Substitutions in a nanobody against an HTH HARE-type domain-containing protein

The target is an HTH HARE-type domain-containing protein: MTDIDNYLEIKRELLQAQLKIVYRHQRKTVPHGQKVKRTSNLTIVEDILQNSGQPLHISKIIQIAQKDYGVNLDRDSIVSALIKKINAGKTFIRVAPNTFALKINTEAVDEGGAL

The starting nanobody, numbered sequentially rather than by an antibody scheme, is: QVQLQESGGGLVQAGGSLTLSCAVSGLTSSPLAMGWFRQAPGKEREFVAAITRSGYLIYYTDSVKGRFTISRDNAKNTVFLQMNSLKPEDTAVYYCAAGLSFNPGYVPEPSSYDYWGQGTQVTVSS

Here is the predicted structure of the unmutated complex.
């Protein structure tokens, strides 16, 4: 790898980081009337579970979100949101303590257990 | 080494349809993100569509919503763009892009994608 190639790679990484910060602030200040699609944290969890094709422990879900999606999920908040959906019979199921799957990806499980 | 090869471009009359495909080689696993960008002469490269490995997260630029459909076949490491109701304004070089990560906040940004194809020309005549 040439010195120029090294410089350009480092520059790219720095610009990407700066751009992510700018976009984060722009989302907080998006003008009224714009129809900006927002990807919720639960939608990210859905994508993670679809890619896995199997149940995952919440710790693994959080790890994947950070590593592959650049999103820091708060454990208590995301577990609370998952349980809310599960109690409504929607989208997710709990197959073991702190272990979640999509309803489509799993076989029959107990409903409504307390964590 | 990773290579992205677009195909399916060509000349089509307005109102017509075209399917682009892009095969990825040189990766040990399917990219987490795949997408399409386009660049008309004298213009900046613009985002068209993107899809995650699961296919659950799909994004389109507003001008193509309802007309274009992105899909992927992970077994073949191939992404597709079905383009219907084509307009002369869709004329551009279409580039395939792949990302090893996928940040939902930066989907339209070219810098979010790690690998690029050489492009395929789409020309829509009136």
């Amino acid at each position: 790898m040439t010195d120029i190639d090294n410089y350009l790679e480092i520059k790219r990484e720095l610009l990407q980081a700066q751009l992510k910060i700018v976009y984060r602030h722009q989302r907080k200040t998006v003008p009224h009337g714009q129809k900006v699609k927002r990807t919720s944290n639960l939608t990210i969890v859905e994508d993670i579970l679809q890619n896995s094709g199997q149940p995952l422990h919440i710790s693994k879900i959080i790890q994947i979100a950070q590593k592959d999606y650049g999103v820091n999920l708060d454990r208590d908040s995301i577990v609370s949101a998952l349980i809310k959906k599960i109690n409504a019979g929607k989208t997710f199921i709990r197959v073991a303590p702190n272990t979640f799957a999509l309803k489509i990806n799993t076989e029959a499980v107990d409903e409504g257990g307390a964590l | 080494q990773v290579q992205l090869q677009e195909s399916g471009g060509g000349l089509v009359q307005a109102g017509g349809s075209l399917t682009l495909s892009c095969a990825v080689s040189g990766l040990t696993s399917s990219p987490l993100a795949m997408g399409w960008f386009r660049q008309a002469p004298g213009k900046e490269r613009e985002f068209v569509a993107a899809i995650t490995r699961s296919g659950y997260l799909i994004y389109y630029t507003d001008s193509v919503k309802g007309r274009f459909t992105i899909s992927r076949d992970n077994a073949k490491n191939t992404v597709f763009l079905q383009m219907n109701s084509l307009k002369p304004e869709d004329t551009a070089v279409y580039y395939c892009a792949a990302g090893l990560s996928f940040n939902p906040g930066y989907v339209p940004e070219p810098s979010s994608y790690d690998y690029w194809g050489q492009g395929t020309q789409v020309t829509v005549s009136s």

All structures and outcomes here are computed predictions, not measurements.

Trial 1 makes the binder substitutions L57Y/D114E. L57, in CDR2, lies against target T43, D47 and Y69, while D114, in CDR3, has no steady partner. The predicted interaction suffers greatly, and the starting design remains the running best. The variant cannot be placed reliably. Tyrosine may be too bulky at 57, though D114E could contribute.

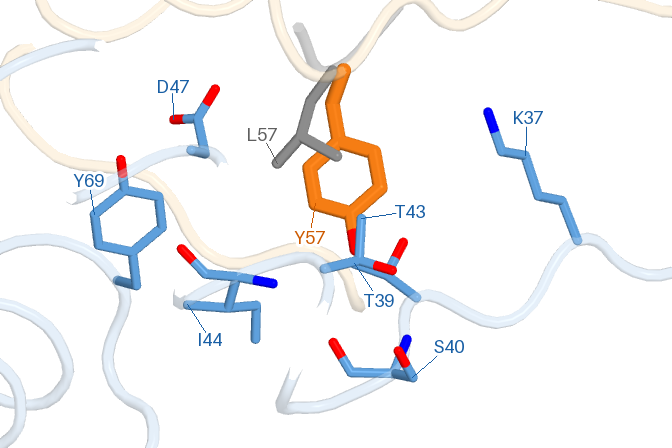
L57Y is overlaid on the earlier pose, old side chain gray and new orange, with target residues including T43, D47 and Y69 in blue. Here and below, any dashes link polar atoms that lie close in one sampled model; the description keeps to bonds found in a majority of the models.

Trial 2 is Y56L/P108L. In CDR2, Y56 touches target T43, E46 and D47 and hydrogen bonds to that glutamate; P108, in CDR3, makes no lasting contact. Predicted affinity rises, and this becomes the running best. In a shifted pose, L56 meets target E46 and Q50, and L108 meets target Q34 and V36. Binder Y106 and V107 also reach target R27 and V36, respectively. Nonpolar contact around V36 plausibly helps, but neither substitution is isolated.

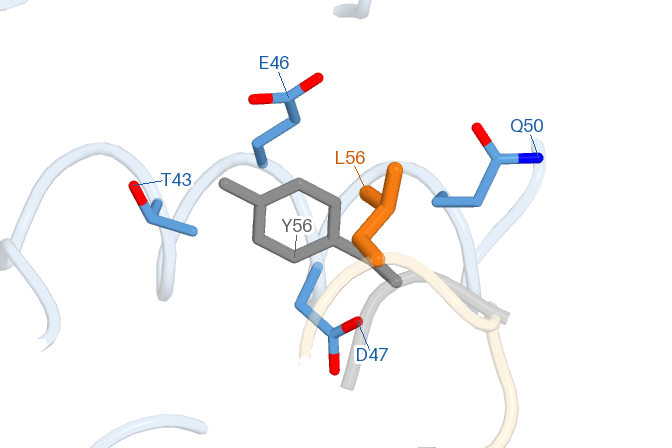
Y56L is shown with target T43, E46, D47 and Q50.

Trial 3 is R53T/L108M. R53, in CDR2, rests on target N51, and L108 on target Q34 and V36. The pair makes for a much worse predicted binder and is discarded. No dependable pose emerges. Threonine may fall short of N51, or flexible methionine may fit less snugly than leucine.

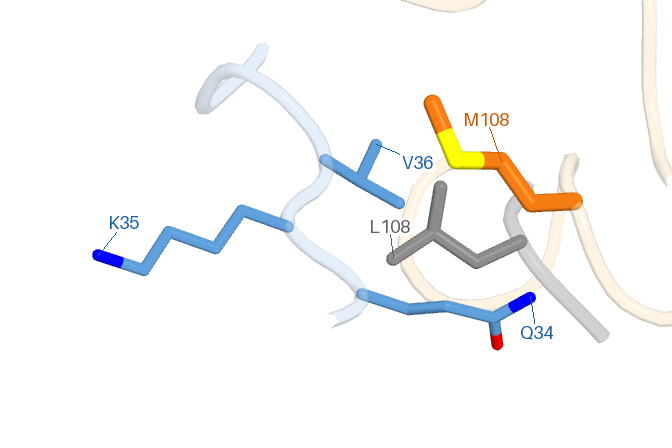
L108M is shown with target Q34, K35 and V36.

Trial 4 is I58F/S111G. I58, in CDR2, has no regular partner, and S111, in CDR3, touches target Y23. The variant is predicted to be a weaker binder than the running best, which stays. F58 only grazes target K37, G111 holds no contact, and binder P104 leaves target I44. Glycine may loosen CDR3, with the new ring offering little in return.

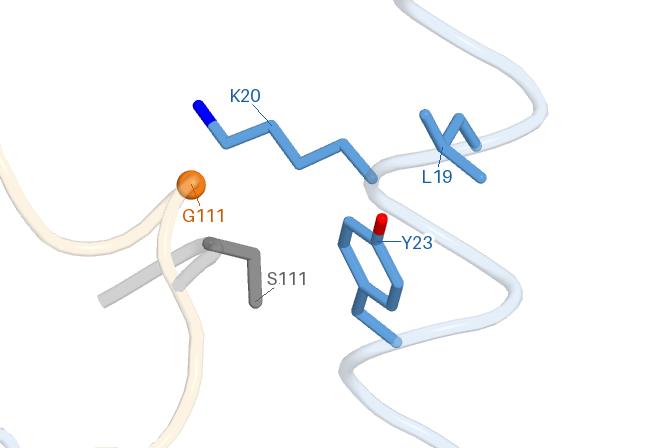
S111G is shown with target L19, K20 and Y23.

Trial 5 is S54L/Y106K. S54, in CDR2, hydrogen bonds to target D47, touches Q50 and has a backbone hydrogen bond with N51. Y106, in CDR3, lies against target R27. This one is dropped, as it is predicted to bind far worse. Its placement is uncertain, but leucine lacks the hydroxyl to bond with D47, a likely cost.

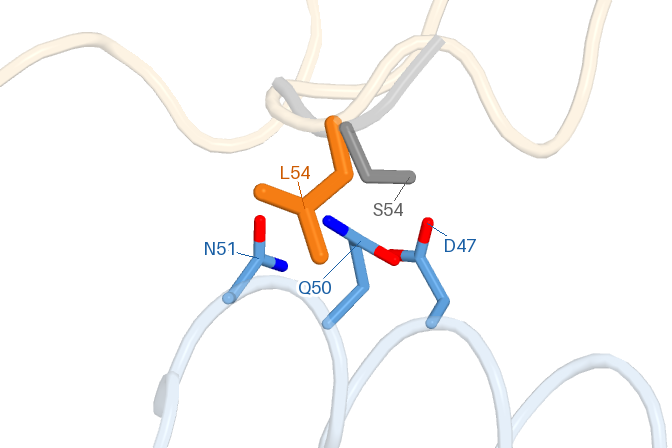
S54L is overlaid on the earlier pose beside target D47, Q50 and N51.

Trial 6 is S54K/L108S, replacing the serine bonded to target D47 and the leucine on target Q34 and V36. The modelled interaction suffers badly, and the running best stands. There is no trustworthy pose. Lysine could in principle pair with aspartate but may be too long here, while serine at 108 offers little nonpolar surface.

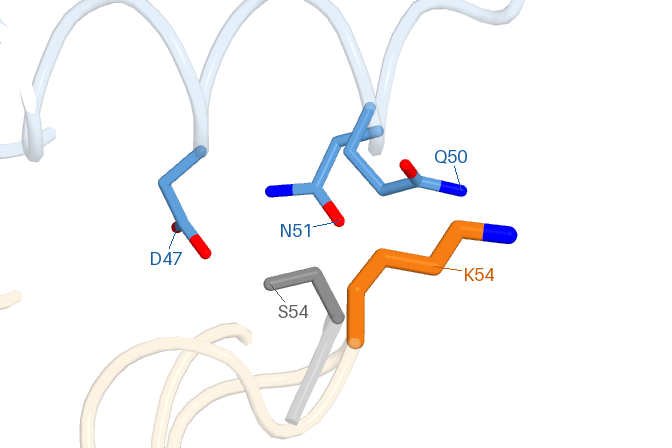
S54K is overlaid on the earlier pose beside target D47, Q50 and N51.

Trial 7 is G99A/S101K/G105R, all in CDR3. G99 has no steady contact, S101 touches target D68, and G105 brushes target R27. Computed affinity rises, and all three are carried forward. The pose shifts: A99 still has no partner, K101 lies on D68, and R105 approaches the like-charged target R38. Binder P104 takes over from N103 against target Y69, while binder S111 loses target Y23 and binder D114 loses a salt bridge to target K20. Lysine may suit the acidic D68, and replacing two glycines may stiffen the loop, but these effects cannot be separated.

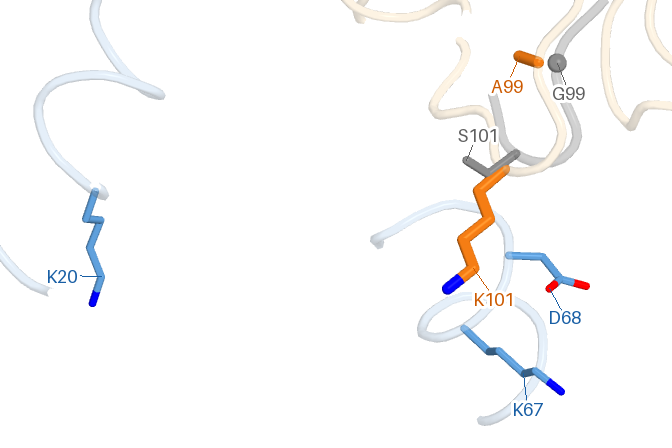
S101K and G99A are shown with target K20, K67 and D68.

Trial 8 is L57Y/R105K. L57 sits on target T43 and D47, and R105 is near target R38. The pair makes for a far worse binder in the prediction and is not kept. The variant finds no reliable placement. A second loss involving L57Y strengthens the suspicion that the ring does not fit, although lysine may also be a poor stand-in for arginine.

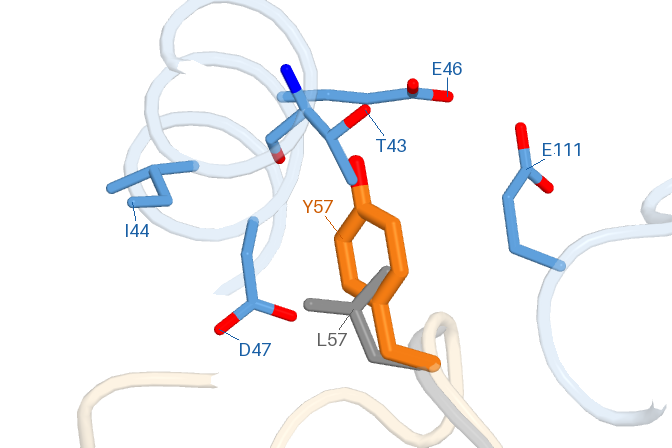
L57Y is overlaid on the earlier pose beside target T43, I44, E46 and D47.

Trial 9 is Y59W/Y106Q. Y59, in CDR2, skims target T39, and Y106 now lacks a steady partner. The variant is a stronger predicted binder than the running best and replaces it. W59 lies against target V36, Q106 stays unengaged, and binder L108 adds target K35. The broad indole probably helps cover the valine, though Y106Q could act indirectly.

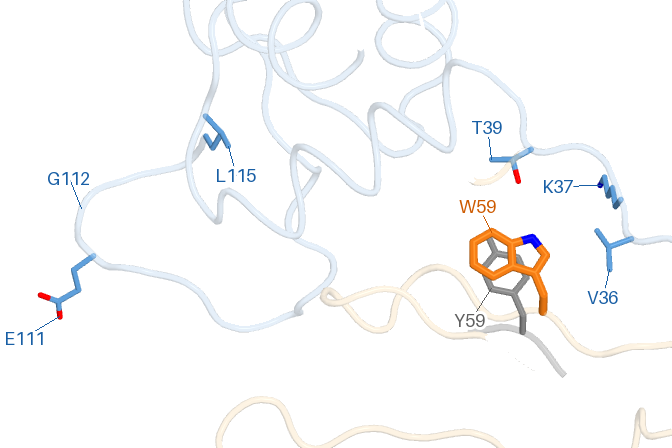
Y59W is shown with target V36, K37 and T39.

Trial 10 is L57V/N103D. L57 contacts target T43 and D47, while N103, in CDR3, grazes target Y69, G70 and V71. The variant is dropped, with far worse expected binding. Both new residues keep those contacts. Binder F47 and V107 gain target V36, and W59 bonds to target T39, but R105 loses its packing against target R38 and its hydrogen bond to the T39 backbone. That loss may matter, as might a shorter side chain at 57 or a new negative charge at 103.

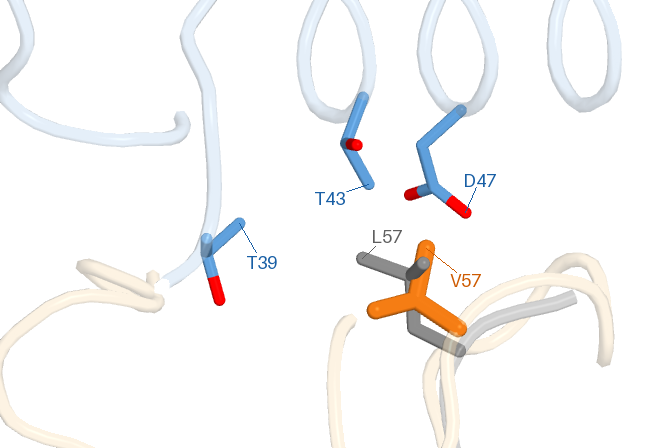
L57V is shown with target T39, T43 and D47.

Trial 11 is R105G/L108T. R105 lies along target R38 and hydrogen bonds to target N41 and the T39 backbone; L108 spans target Q34, K35 and V36. The predicted interaction suffers heavily, so neither is retained. G105 makes no steady contact, and T108 keeps only V36. Arginine's hydrogen bonds may outweigh the nearby like charge, though the smaller footprint at 108 could also explain the loss.

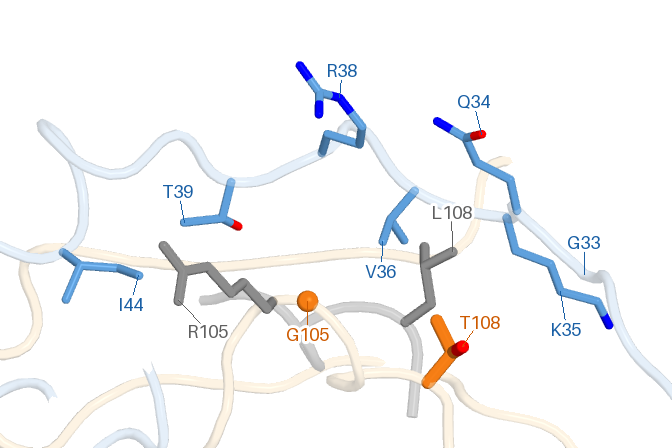
L108T and R105G are shown with target Q34, V36, R38 and T39.

Trial 12 is W59Y/K101S/L108P, restoring three starting residues. W59 touches target V36, K101 target D68, and L108 target Q34 through V36. Predicted affinity falls steeply, and the running best is unchanged. Y59 keeps V36 and bonds to target T39, S101 keeps D68, and P108 misses K35. Some contacts appear elsewhere, while binder T52 and R105 lose packing against target D47 and R38, respectively. These mixed changes do not readily explain so large a fall.

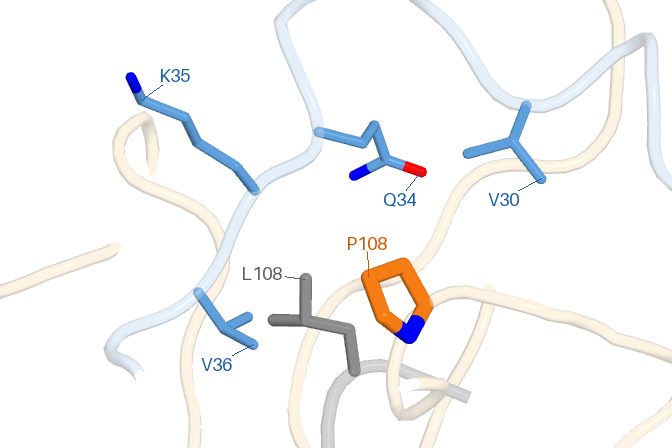
L108P is shown with target V30, Q34, K35 and V36.

Trial 13 is K101S/L108S, again changing the residues on target D68 and on the target's Q34 to V36 loop. This makes for a much worse modelled binder and is set aside. S101 still touches D68, but S108 disengages, and binder framework residues F47 and T61 lose their hydrogen bonds to Q34. Leucine may hold this loop against the framework, although the lost charge at 101 could matter too.

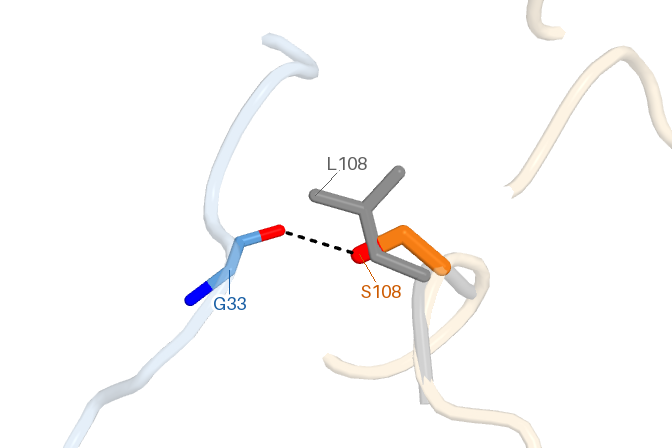
L108S is shown with target G33, the old binder overlaid on the new pose.

Trial 14 is L32M/S54K/F102Y. L32, in CDR1, rests on target D68 and Y69, S54 bonds to target D47 and N51, and F102, in CDR3, shares a backbone hydrogen bond with D68. The variant is predicted to be far weaker than the running best, which is retained. Without a credible pose the cause is unclear, though S54K has accompanied a large loss before.

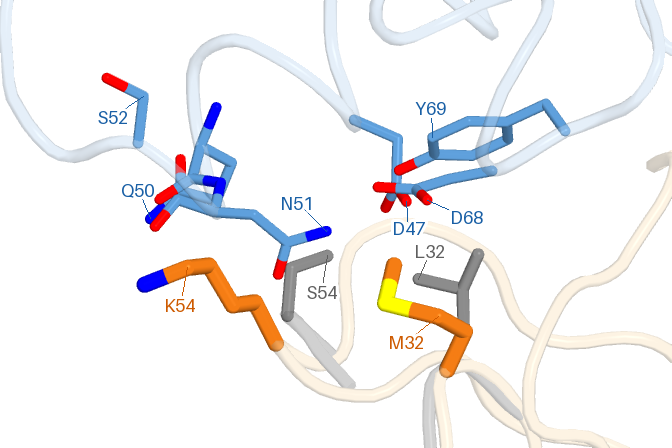
L32M and S54K are overlaid on the earlier pose beside target D47, N51, D68 and Y69.

Trial 15 is S54T/N103F. S54 sits among target D47, Q50 and N51, and N103 lightly touches target Y69 through V71. The variant is dropped, since computed binding is far worse. Yet T54 preserves the D47 bond, F103 settles on target Y69 and G70, and binder F47, W59 and V107 gain contacts, while R105 loses its packing against target R38. The contacts do not account for the size of the loss.

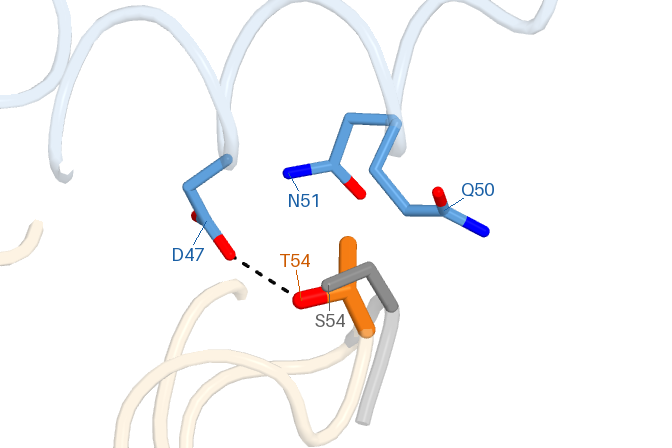
S54T is shown with target D47, Q50 and N51.

Trial 16 is L32S/R105P. L32 lies against target D68 and Y69, and R105 engages target R38, T39 and N41. The predicted interaction suffers severely, and the pair is rejected. No pose is dependable. Serine probably covers Y69 poorly, while proline cannot donate arginine's hydrogen bonds and may distort CDR3.

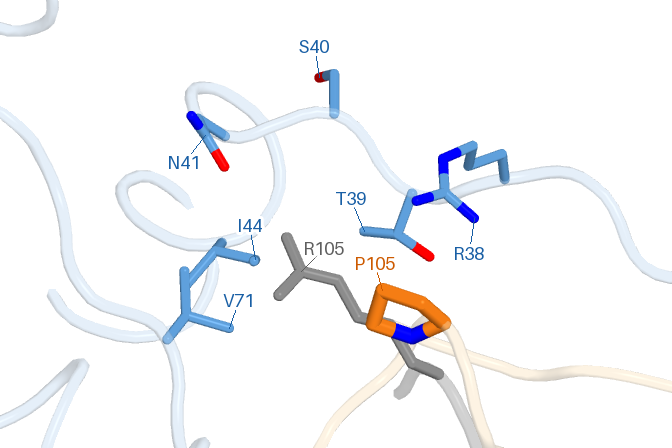
R105P is shown with target R38, T39 and N41.

The overall best is the design from trial 9, carrying Y56L/Y59W/G99A/S101K/G105R/Y106Q/P108L. Its interface is modelled with confidence, and it is predicted to bind far better than the start.

Its sequence is: QVQLQESGGGLVQAGGSLTLSCAVSGLTSSPLAMGWFRQAPGKEREFVAAITRSGLLIWYTDSVKGRFTISRDNAKNTVFLQMNSLKPEDTAVYYCAAALKFNPRQVLEPSSYDYWGQGTQVTVSS

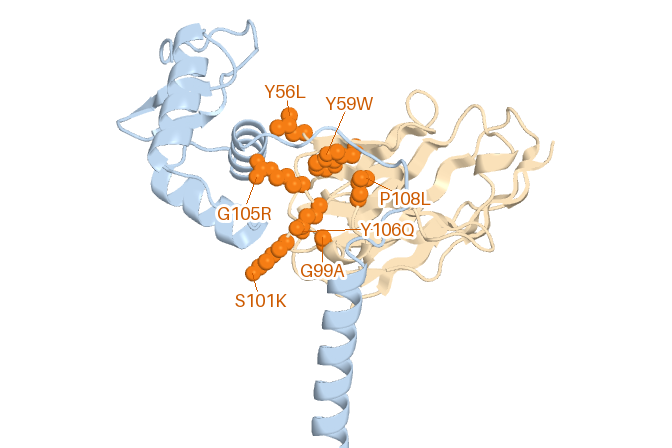
The final complex has the target in pale blue and the binder in pale orange, with side chains that differ from the start as orange spheres.

Because substitutions always come in groups, the preference at each position is an inference. Against the target helix running through T43 to N51, the predictions favor small hydroxyl residues, binder T52 and S54, bonding to target D47, with leucines at 56 and 57 alongside. At target D68 and Y69, they favor binder L32 and P104 for nonpolar packing, lysine at 101, and the backbone bond from F102. Along target Q34 to N41, they favor hydrophobic binder W59 and L108 around target V36, framework hydrogen bonds to target Q34, and an arginine at 105 that reaches target T39 and N41.

The predictions disfavor designs that enlarge binder S54, even to threonine, exchange L57 for tyrosine or valine, or replace L32, K101, N103, R105 or L108. Extra contacts elsewhere do not rescue such designs.